# Binder Design Steps Against an HPr Family Phosphocarrier Protein

The target is an HPr family phosphocarrier protein from Ruminococcus sp.; the binder is an antibody Fv, with VH and VL each numbered sequentially.

Target sequence: MVSKKVTLVNAQGFHMRPADDFVNAVKKFPCKVTMMHNGKSVNLMNKMFIIASAIKCGQEVEIICDGPEEEAALAELTGMIENGFGE

Starting design: VH: QVQLVQSGAEVKKPGSSVKVSCKASGGTFRYSIISWVRQAPGQGLEWMGGIVPHFGFANYAQKFQGRVTITADESTSTAYMELSSLRSEDTAVYYCARIETVEVGGIFFVYHRLEIWGQGTTVTVSS VL: QSALTQPASVSASPGQSITISCTGTSSNDIYRSPVSWYQQHPGKAPKLLIFDDNKRPSGVSHRFSGSKSGNTASLTISGLQAEDEADYYCASVDDNDNDVFGTGTKVTVL

Predicted complex (target, then binder):
Amino acid sequence: MVSKKVTLVNAQGFHMRPADDFVNAVKKFPCKVTMMHNGKSVNLMNKMFIIASAIKCGQEVEIICDGPEEEAALAELTGMIENGFGE
Amino acid sequence: QVQLVQSGAEVKKPGSSVKVSCKASGGTFRYSIISWVRQAPGQGLEWMGGIVPHFGFANYAQKFQGRVTITADESTSTAYMELSSLRSEDTAVYYCARIETVEVGGIFFVYHRLEIWGQGTTVTVSS
Amino acid sequence: QSALTQPASVSASPGQSITISCTGTSSNDIYRSPVSWYQQHPGKAPKLLIFDDNKRPSGVSHRFSGSKSGNTASLTISGLQAEDEADYYCASVDDNDNDVFGTGTKVTVL
Repeated sequence: MVSKKVTLVNAQGFHMRPADDFVNAVKKFPCKVTMMHNGKSVNLMNKMFIIASAIKCGQEVEIICDGPEEEAALAELTGMIENGFGE
Repeated sequence: QVQLVQSGAEVKKPGSSVKVSCKASGGTFRYSIISWVRQAPGQGLEWMGGIVPHFGFANYAQKFQGRVTITADESTSTAYMELSSLRSEDTAVYYCARIETVEVGGIFFVYHRLEIWGQGTTVTVSS
Repeated sequence: QSALTQPASVSASPGQSITISCTGTSSNDIYRSPVSWYQQHPGKAPKLLIFDDNKRPSGVSHRFSGSKSGNTASLTISGLQAEDEADYYCASVDDNDNDVFGTGTKVTVL
């Protein structure tokens, strides 16, 4: 199990396209992926749930990857957030 | 307190369209998810699609892609489901249901639970 | 698109316990997605019994319990009563971000 805390840097945060890109990236990996904020988990298996969460620029989340390819998953998923989803 | 009230029963001819409304009262509409579920006579529950009202983002079951349009109006707290090119197989009770959110620190946490259901709208498609 | 798999029917006598299974398919892995359970009496809207695999909303009897192991969720009804005769559905999310219901289970109280 590996984890990293990251802060959203893109101006609109987890809006529609970042949410879609993130969920599709999560689905590529066999490990369990959890996103935490303030001790509560965000459901990552449905992009509507991420969009409805309204996570914004400047908010910190913790990405937790547990299982096969956990290190590669953590690096890719946190990299997407740190790069602001190319925005 | 929290209620979903749907528009009344409809009788439609094949090839026409129907638009069912779902008005929410009491509670947060903006970041909730409004889902549409139908049930044909003697059949199980079938998810059609859902919407996040604030963003206008809708997702549809593949079976209904191209025939269903789900929209929401935040100013009236009302969601709509429109099904086009109706057939007799579309005869069913149409439900809206709401997934509630919990706000913590400006983030809305969504749990998969359809706790609040509308009363249902019977749509009959007959020649 | 595939529904979650449930037995078509289950029956037992009053006071007994029953368990209804809900199994994901290869395209909708419920291990990673929360499962909810709904009760539906004839002519009525569904009623939420269990959410987040094993949690009960306020007002739902402790006779209803939920669990999940691997790709199979279970609803257990203990102390079966006549009013428990209804249809029961599980629900979750498939790999295409669609909500999905189970095939439904008719519970008959003998």

Structures and outcomes alike are computed: each effect is an interface score from a structure prediction model, and no experiment has confirmed any of them.

## 1. VH G106 and VL R32

What happens when the starting design, the first working design, takes G106->L in CDR-H3 of VH and R32->Y in CDR-L1 of VL?

Prediction: a large loss, so the working design stays as it is. VH G106 only brushes target S53, A54, K56 and Q59, while VL R32 lies against target M45. The model places neither new side chain with confidence. Leucine may be too bulky for a spot where glycine fits closely, but the pair cannot show which substitution costs more.

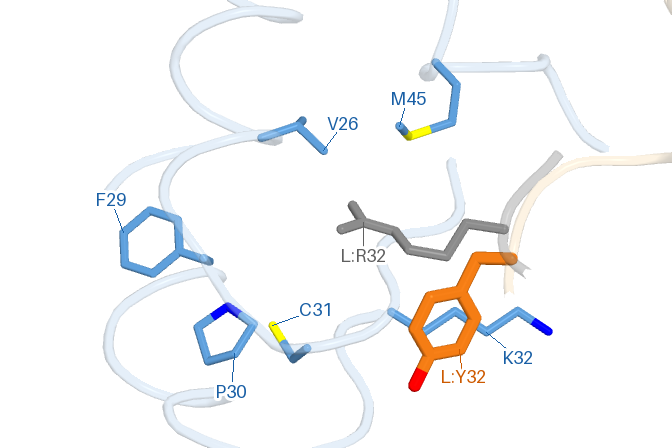
VL R32->Y laid onto the earlier design's pose, with the old side chain gray, the new one orange and target residues, including F29, K32 and M45, blue. Dashes in these pictures mark polar contacts in a single prediction; the text follows the consensus of the predictions, so the two can differ.

## 2. VH N59 and VL D97

VH N59->I in CDR-H2 is combined with VL D97->L in CDR-L3. How does the pair compare with the working design?

Prediction: it is inferior by the score, and the working design is kept. VH N59 rests on target M48. VL D97 forms a salt bridge with target K27, although it also sits near the like-charged target D20. Leucine cannot keep that salt bridge, a plausible part of the loss. Neither replacement has a reliable modelled position.

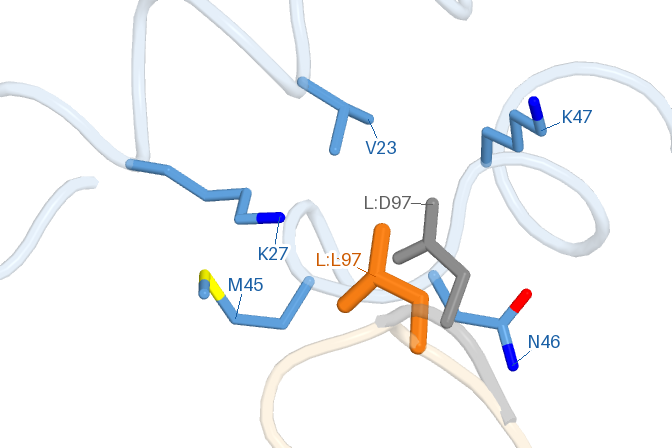
VL D97->L beside target V23, K27, M45, N46 and K47.

## 3. VH I33 and VL D97

Now VH I33->V in CDR-H1 is paired with VL D97->Y. Does a smaller apolar residue on one side and an aromatic on the other help?

Prediction: predicted binding is reduced, and neither substitution is carried forward. VH I33 fills space against target M48, F49 and A52; valine is apolar too, but shorter. Tyrosine, for its part, lacks the negative charge that pairs D97 with target K27. Either change could contribute, and the new contacts are too uncertain to separate them.

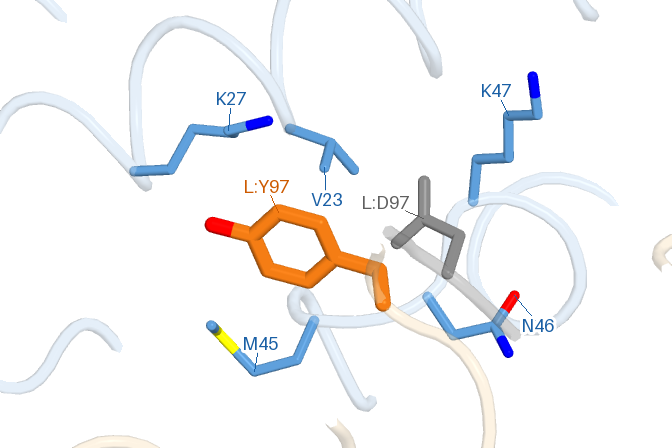
VL D97->Y beside target V23, K27, M45, N46 and K47.

## 4. VH I51 and VL R32

What does the score make of VH I51->M in CDR-H2 together with VL R32->G in CDR-L1?

Prediction: a loss, leaving the working design in place. VH I51 makes only slight contact with target M48, so little is visibly at stake there. VL R32 covers target M45, and glycine has no side chain to do so. That missing reach is a likely reason, though the pair does not isolate it.

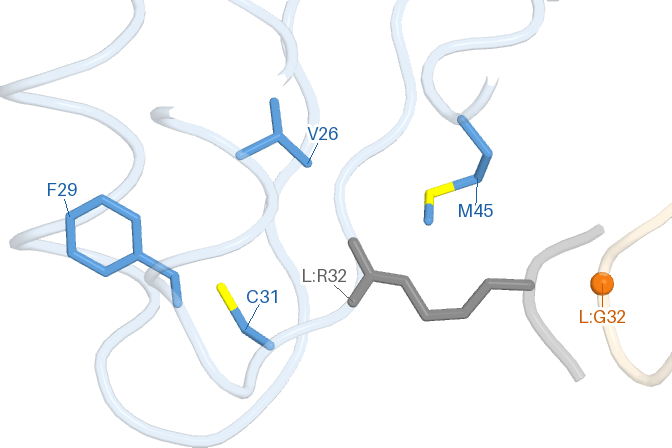
VL R32->G beside target V26, F29, C31 and M45.

## 5. VH Y31 and VH I107

Both substitutions fall in VH here: Y31->N in CDR-H1 and I107->R in CDR-H3. What is the effect?

Prediction: the variant is far inferior by the score and is set aside. Y31 lies on target A54, and I107 touches target H37, S53, I55 and Q59. Asparagine is smaller and has no aromatic ring, while arginine brings a charge to a position held by an apolar side chain. Both may hurt, but the step cannot divide the loss between them.

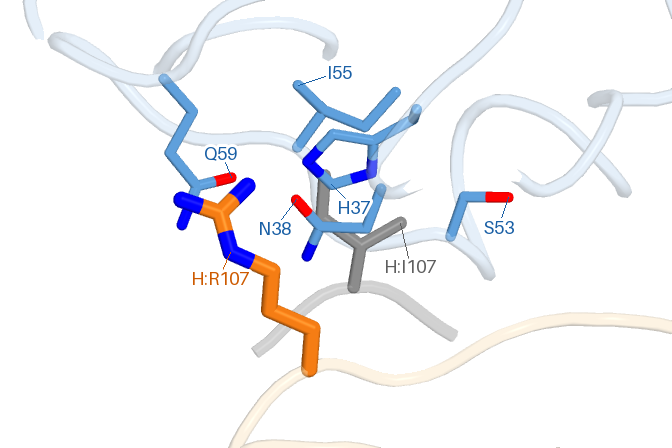
VH I107->R beside target H37, N38, S53, I55 and Q59.

## 6. VH F109 and VL R32

How does the working design respond to VH F109->S in CDR-H3 with VL R32->M in CDR-L1?

Prediction: a large loss; F109 and R32 both remain. F109 spreads over target H37, K40, S41 and V42, and R32 meets target M45. Methionine is long and flexible like arginine but uncharged, so the lost positive charge may matter. With no dependable placement for either new residue, the share due to serine stays open.

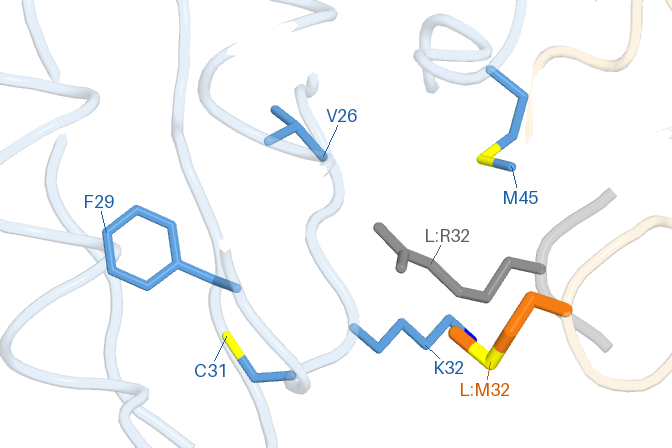
VL R32->M beside target V26, F29, C31, K32 and M45.

## 7. VL Y31 and VL D97

Two VL substitutions are tried together: Y31->W in CDR-L1 and D97->H in CDR-L3. Where does the score go?

Prediction: essentially unchanged, so the working design is not replaced. W31 now reaches target P30 and C31, where Y31 only grazed K32. H97 gives up the salt bridge with target K27 but touches V23 and K27 and hydrogen-bonds to N24. Meanwhile, VL R32 loses its contact with target M45. Gains and losses may simply offset each other.

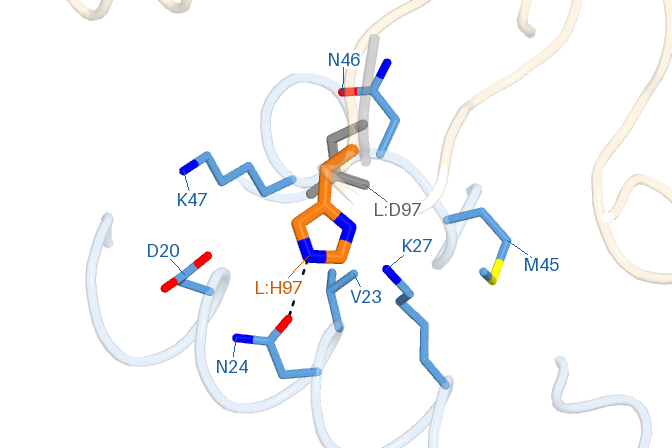
VL D97->H beside target residues including D20, V23, N24 and K27.

## 8. VH G50 and VL D95

What if VH G50->R in CDR-H2 is joined by VL D95->Q in CDR-L3?

Prediction: the pair is inferior by the score, and both original residues stay. VH G50 sits close to target M48 with hardly any contact, and arginine's bulk could crowd that spot. VL D95 hydrogen-bonds to target K27 through its backbone, so the side-chain swap need not remove that bond. The model offers no firm pose to settle the matter.

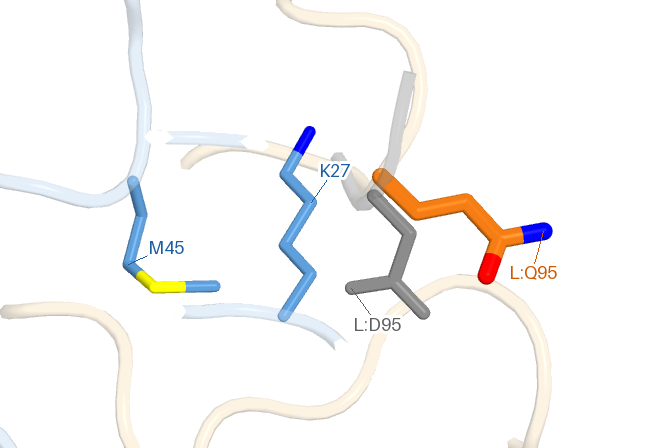
VL D95->Q beside target K27 and M45.

## 9. VH I33 and VH V104

VH I33->F puts an aromatic ring in CDR-H1, and VH V104->E puts a negative charge in CDR-H3. Is the result superior?

Prediction: no, predicted binding is reduced and the working design holds. I33 rests on target M48, F49 and A52; phenylalanine is also apolar, but larger and differently shaped, and may fit less well. V104 touches target N38 and K40. Glutamate might be expected to suit the lysine, yet no such contact is confidently modelled.

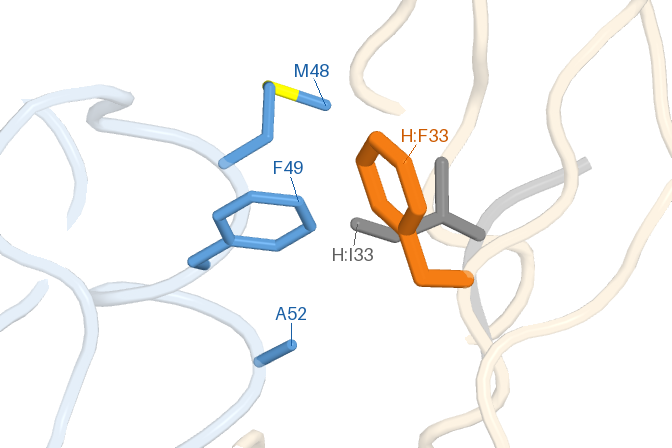
VH I33->F beside target M48, F49 and A52.

## 10. VH R113 and VL V93

Next come VH R113->E in CDR-H3 and VL V93->W in CDR-L3. What do they do as a pair?

Prediction: a gain, and the pair enters the working design. VL V93 touches only target N46, whereas W93 reaches both N46 and F49. The larger aromatic surface is a reasonable explanation. VH position 113 has no steady target contact before or after, so its contribution is unclear, not excluded.

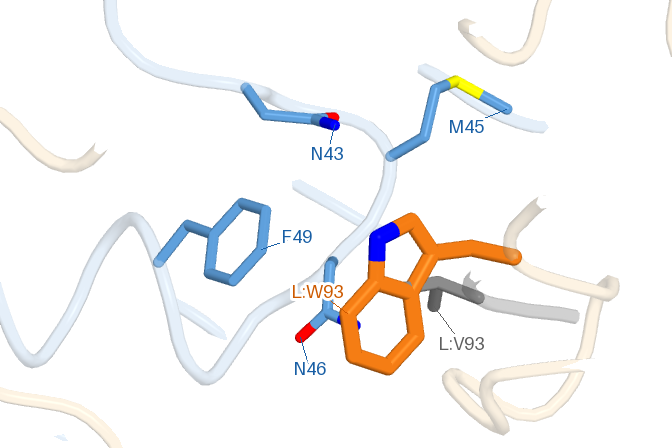
VL V93->W beside target N43, M45, N46 and F49.

## 11. VH N59 and VH F109

Starting from that updated design, VH N59->D in CDR-H2 is combined with VH F109->S in CDR-H3. How does it fare?

Prediction: far superior by the score, and both substitutions are carried forward. This is not a simple gain in contact: D59 barely meets target K47 and M48, and S109 sits lightly by N38 and K40, where F109 had covered more. Elsewhere, VH Y111 gains contact with target K40 and V110 with A52, but the G105 backbone hydrogen bond to Q59 disappears. Small polar serine may suit the polar surroundings, yet the contacts do not account for so large an effect.

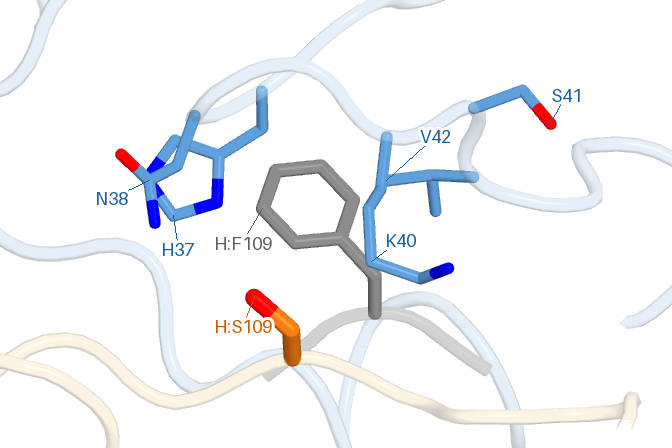
VH F109->S beside target H37, N38, K40, S41 and V42.

## 12. VH I107 and VL D95

What follows from VH I107->H in CDR-H3 and VL D95->W in CDR-L3?

Prediction: no real change, so neither is adopted. H107 touches target H37, N38 and Q59, against N38 alone for I107. W95 lies on target K27 and N46 and makes a backbone-to-backbone hydrogen bond with M45. In exchange, VL W93 leaves M45 and D97 loses its salt bridge with K27. The added contacts may be paid for by those losses.

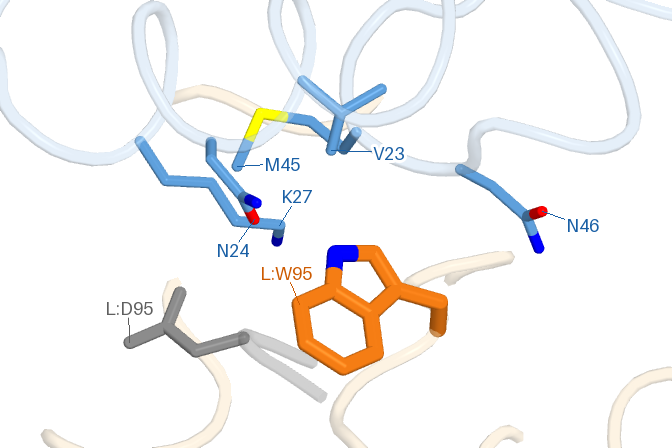
VL D95->W, with the old binder laid onto the new pose, beside target V23, N24, K27, M45 and N46.

## 13. VH F57 and VL D99

VH F57->D replaces an aromatic residue in CDR-H2, while VL D99->E keeps the charge in CDR-L3. Which way does the score move?

Prediction: predicted binding is improved, and the pair joins the working design. F57 spans target M16, K47, M48 and I51; D57 keeps only M16. VL D99 merely grazes N46, and E99 has no steady contact. Since visible contact shrinks, the contacts do not explain the gain, nor do they show which substitution brings it.

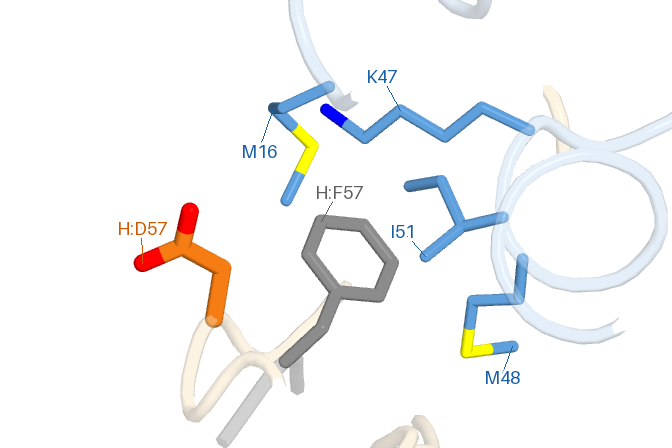
VH F57->D beside target M16, K47, M48 and I51.

## 14. VH V52 and VL D52

Can the working design accept VH V52->S in CDR-H2 and VL D52->A in CDR-L2?

Prediction: not by the score, which shows a large loss; both residues are retained. VH V52 sits against target M48 and A52, but S52 barely touches M48 and I51. VL D52 hydrogen-bonds to target S41, and alanine's side chain cannot. Lost apolar contact and a lost hydrogen bond both fit the result, in unknown proportion.

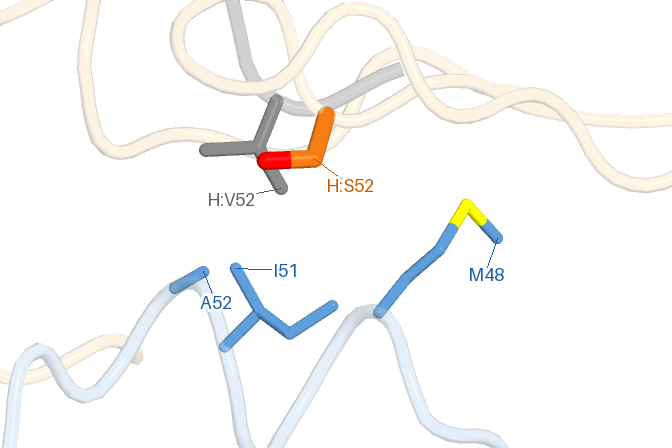
VH V52->S beside target M48, I51 and A52.

## 15. VH I33 and VH I107

VH I33->L in CDR-H1 is a change of shape more than of chemistry. What happens when it comes with VH I107->Y in CDR-H3?

Prediction: the variant falls far below the working design, which stands. L33 still meets target M48 and F49 but loses A52, a sign that side-chain shape may matter here. Y107 adds H37 and Q59 to its contact with N38, so more contact at that position does not rescue the pair.

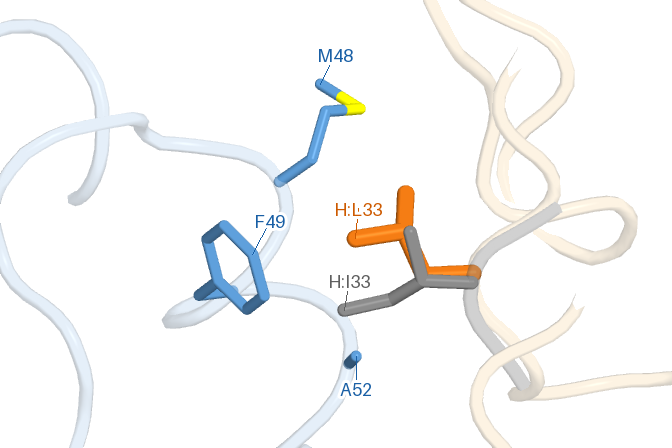
VH I33->L beside target M48, F49 and A52.

## 16. VH Y31 and VL D97

Here VH Y31->G strips a side chain from CDR-H1, and VL D97->L returns to CDR-L3. What is the outcome?

Prediction: a large loss, with nothing carried forward. Y31 rests on target A54, while G31 barely reaches A52. L97 touches V23, K27 and M45 and keeps the backbone hydrogen bond to N46, but not the salt bridge with K27. Apolar contact seems a poor substitute for that charge pairing, though losing the tyrosine may weigh as much.

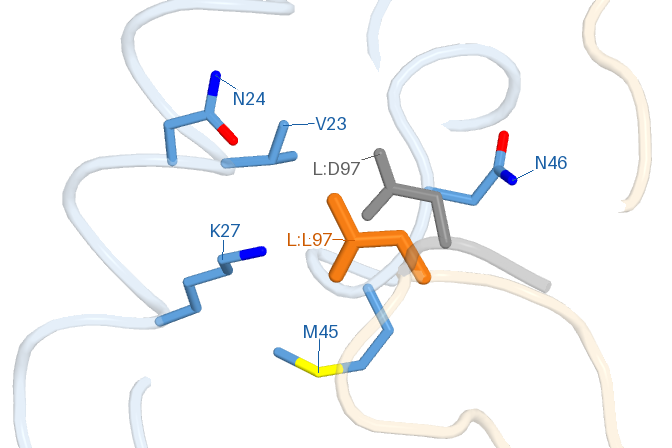
VL D97->L beside target V23, N24, K27, M45 and N46.

## 17. VH I33 and VL P34

How does VH I33->F score when combined with VL P34->N in CDR-L1?

Prediction: it is inferior, and the working design is unchanged. F33 keeps target M48 and F49 but loses A52. N34 trades contact with target N43 for a hydrogen bond to K32. Nearby, VL R32 loses its hydrogen bond to the backbone of F29, and S33 its contact with M45. The new hydrogen bond apparently does not cover these losses.

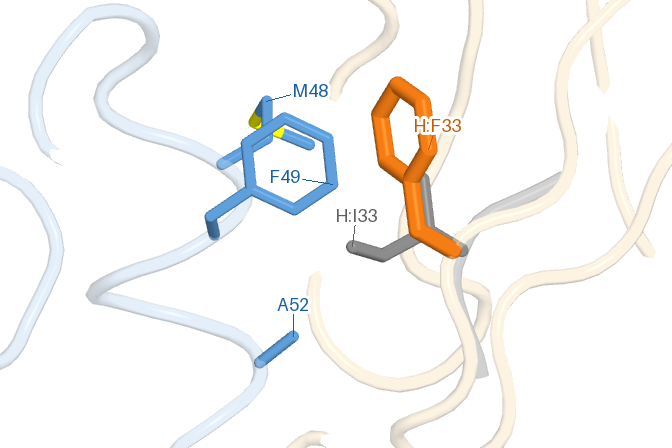
VH I33->F beside target M48, F49 and A52.

## The overall best

The best design by the score is the one from step 13, with a large predicted gain over the start. It carries VH R113->E, N59->D, F109->S and F57->D, and VL V93->W and D99->E.

Final design: VH: QVQLVQSGAEVKKPGSSVKVSCKASGGTFRYSIISWVRQAPGQGLEWMGGIVPHFGDADYAQKFQGRVTITADESTSTAYMELSSLRSEDTAVYYCARIETVEVGGIFSVYHELEIWGQGTTVTVSS VL: QSALTQPASVSASPGQSITISCTGTSSNDIYRSPVSWYQQHPGKAPKLLIFDDNKRPSGVSHRFSGSKSGNTASLTISGLQAEDEADYYCASWDDNDNEVFGTGTKVTVL

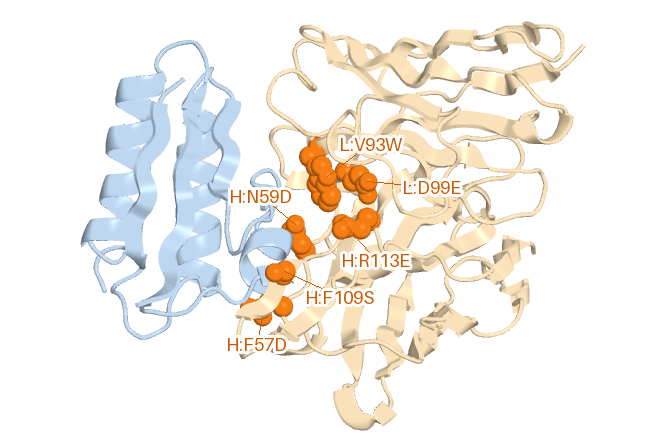
The whole final complex, with the target pale blue, the binder pale orange and the side chains that differ from the start shown as orange spheres.

## What this target wants from a binder

The predictions favor a compact apolar core in VH. Isoleucine at I33 sits on target M48, F49 and A52, and valine, leucine and phenylalanine all accompany losses there. V52 supports the same patch, and Y31 covers A54; smaller or polar replacements at these two positions also come with losses. Because every step pairs two substitutions, none of this is proven residue by residue.

Around that core, the predictions favor polar and acidic side chains. In the final model, VH D59 hydrogen-bonds to target N46, S109 hydrogen-bonds to N38, and E113 forms a salt bridge with K40. Serine at 109 belongs to one large loss and one large gain, so its value seems to depend on what accompanies it.

In VL, the favored features are a broad aromatic at W93 over target M45, N46 and F49, an arginine at R32 reaching the F29 backbone, and an acid at D97 facing K27. Histidine at 97 is tolerated in one pairing; leucine and tyrosine accompany losses. D52, which hydrogen-bonds to target S41, also looks worth keeping.

What to avoid, on these predictions, is bulk at VH G50 or G106, reshaping I33, and giving up the charge at VL R32 or D97. Nor is more contact a reliable guide: two of the gains come as contact shrinks at the substituted positions.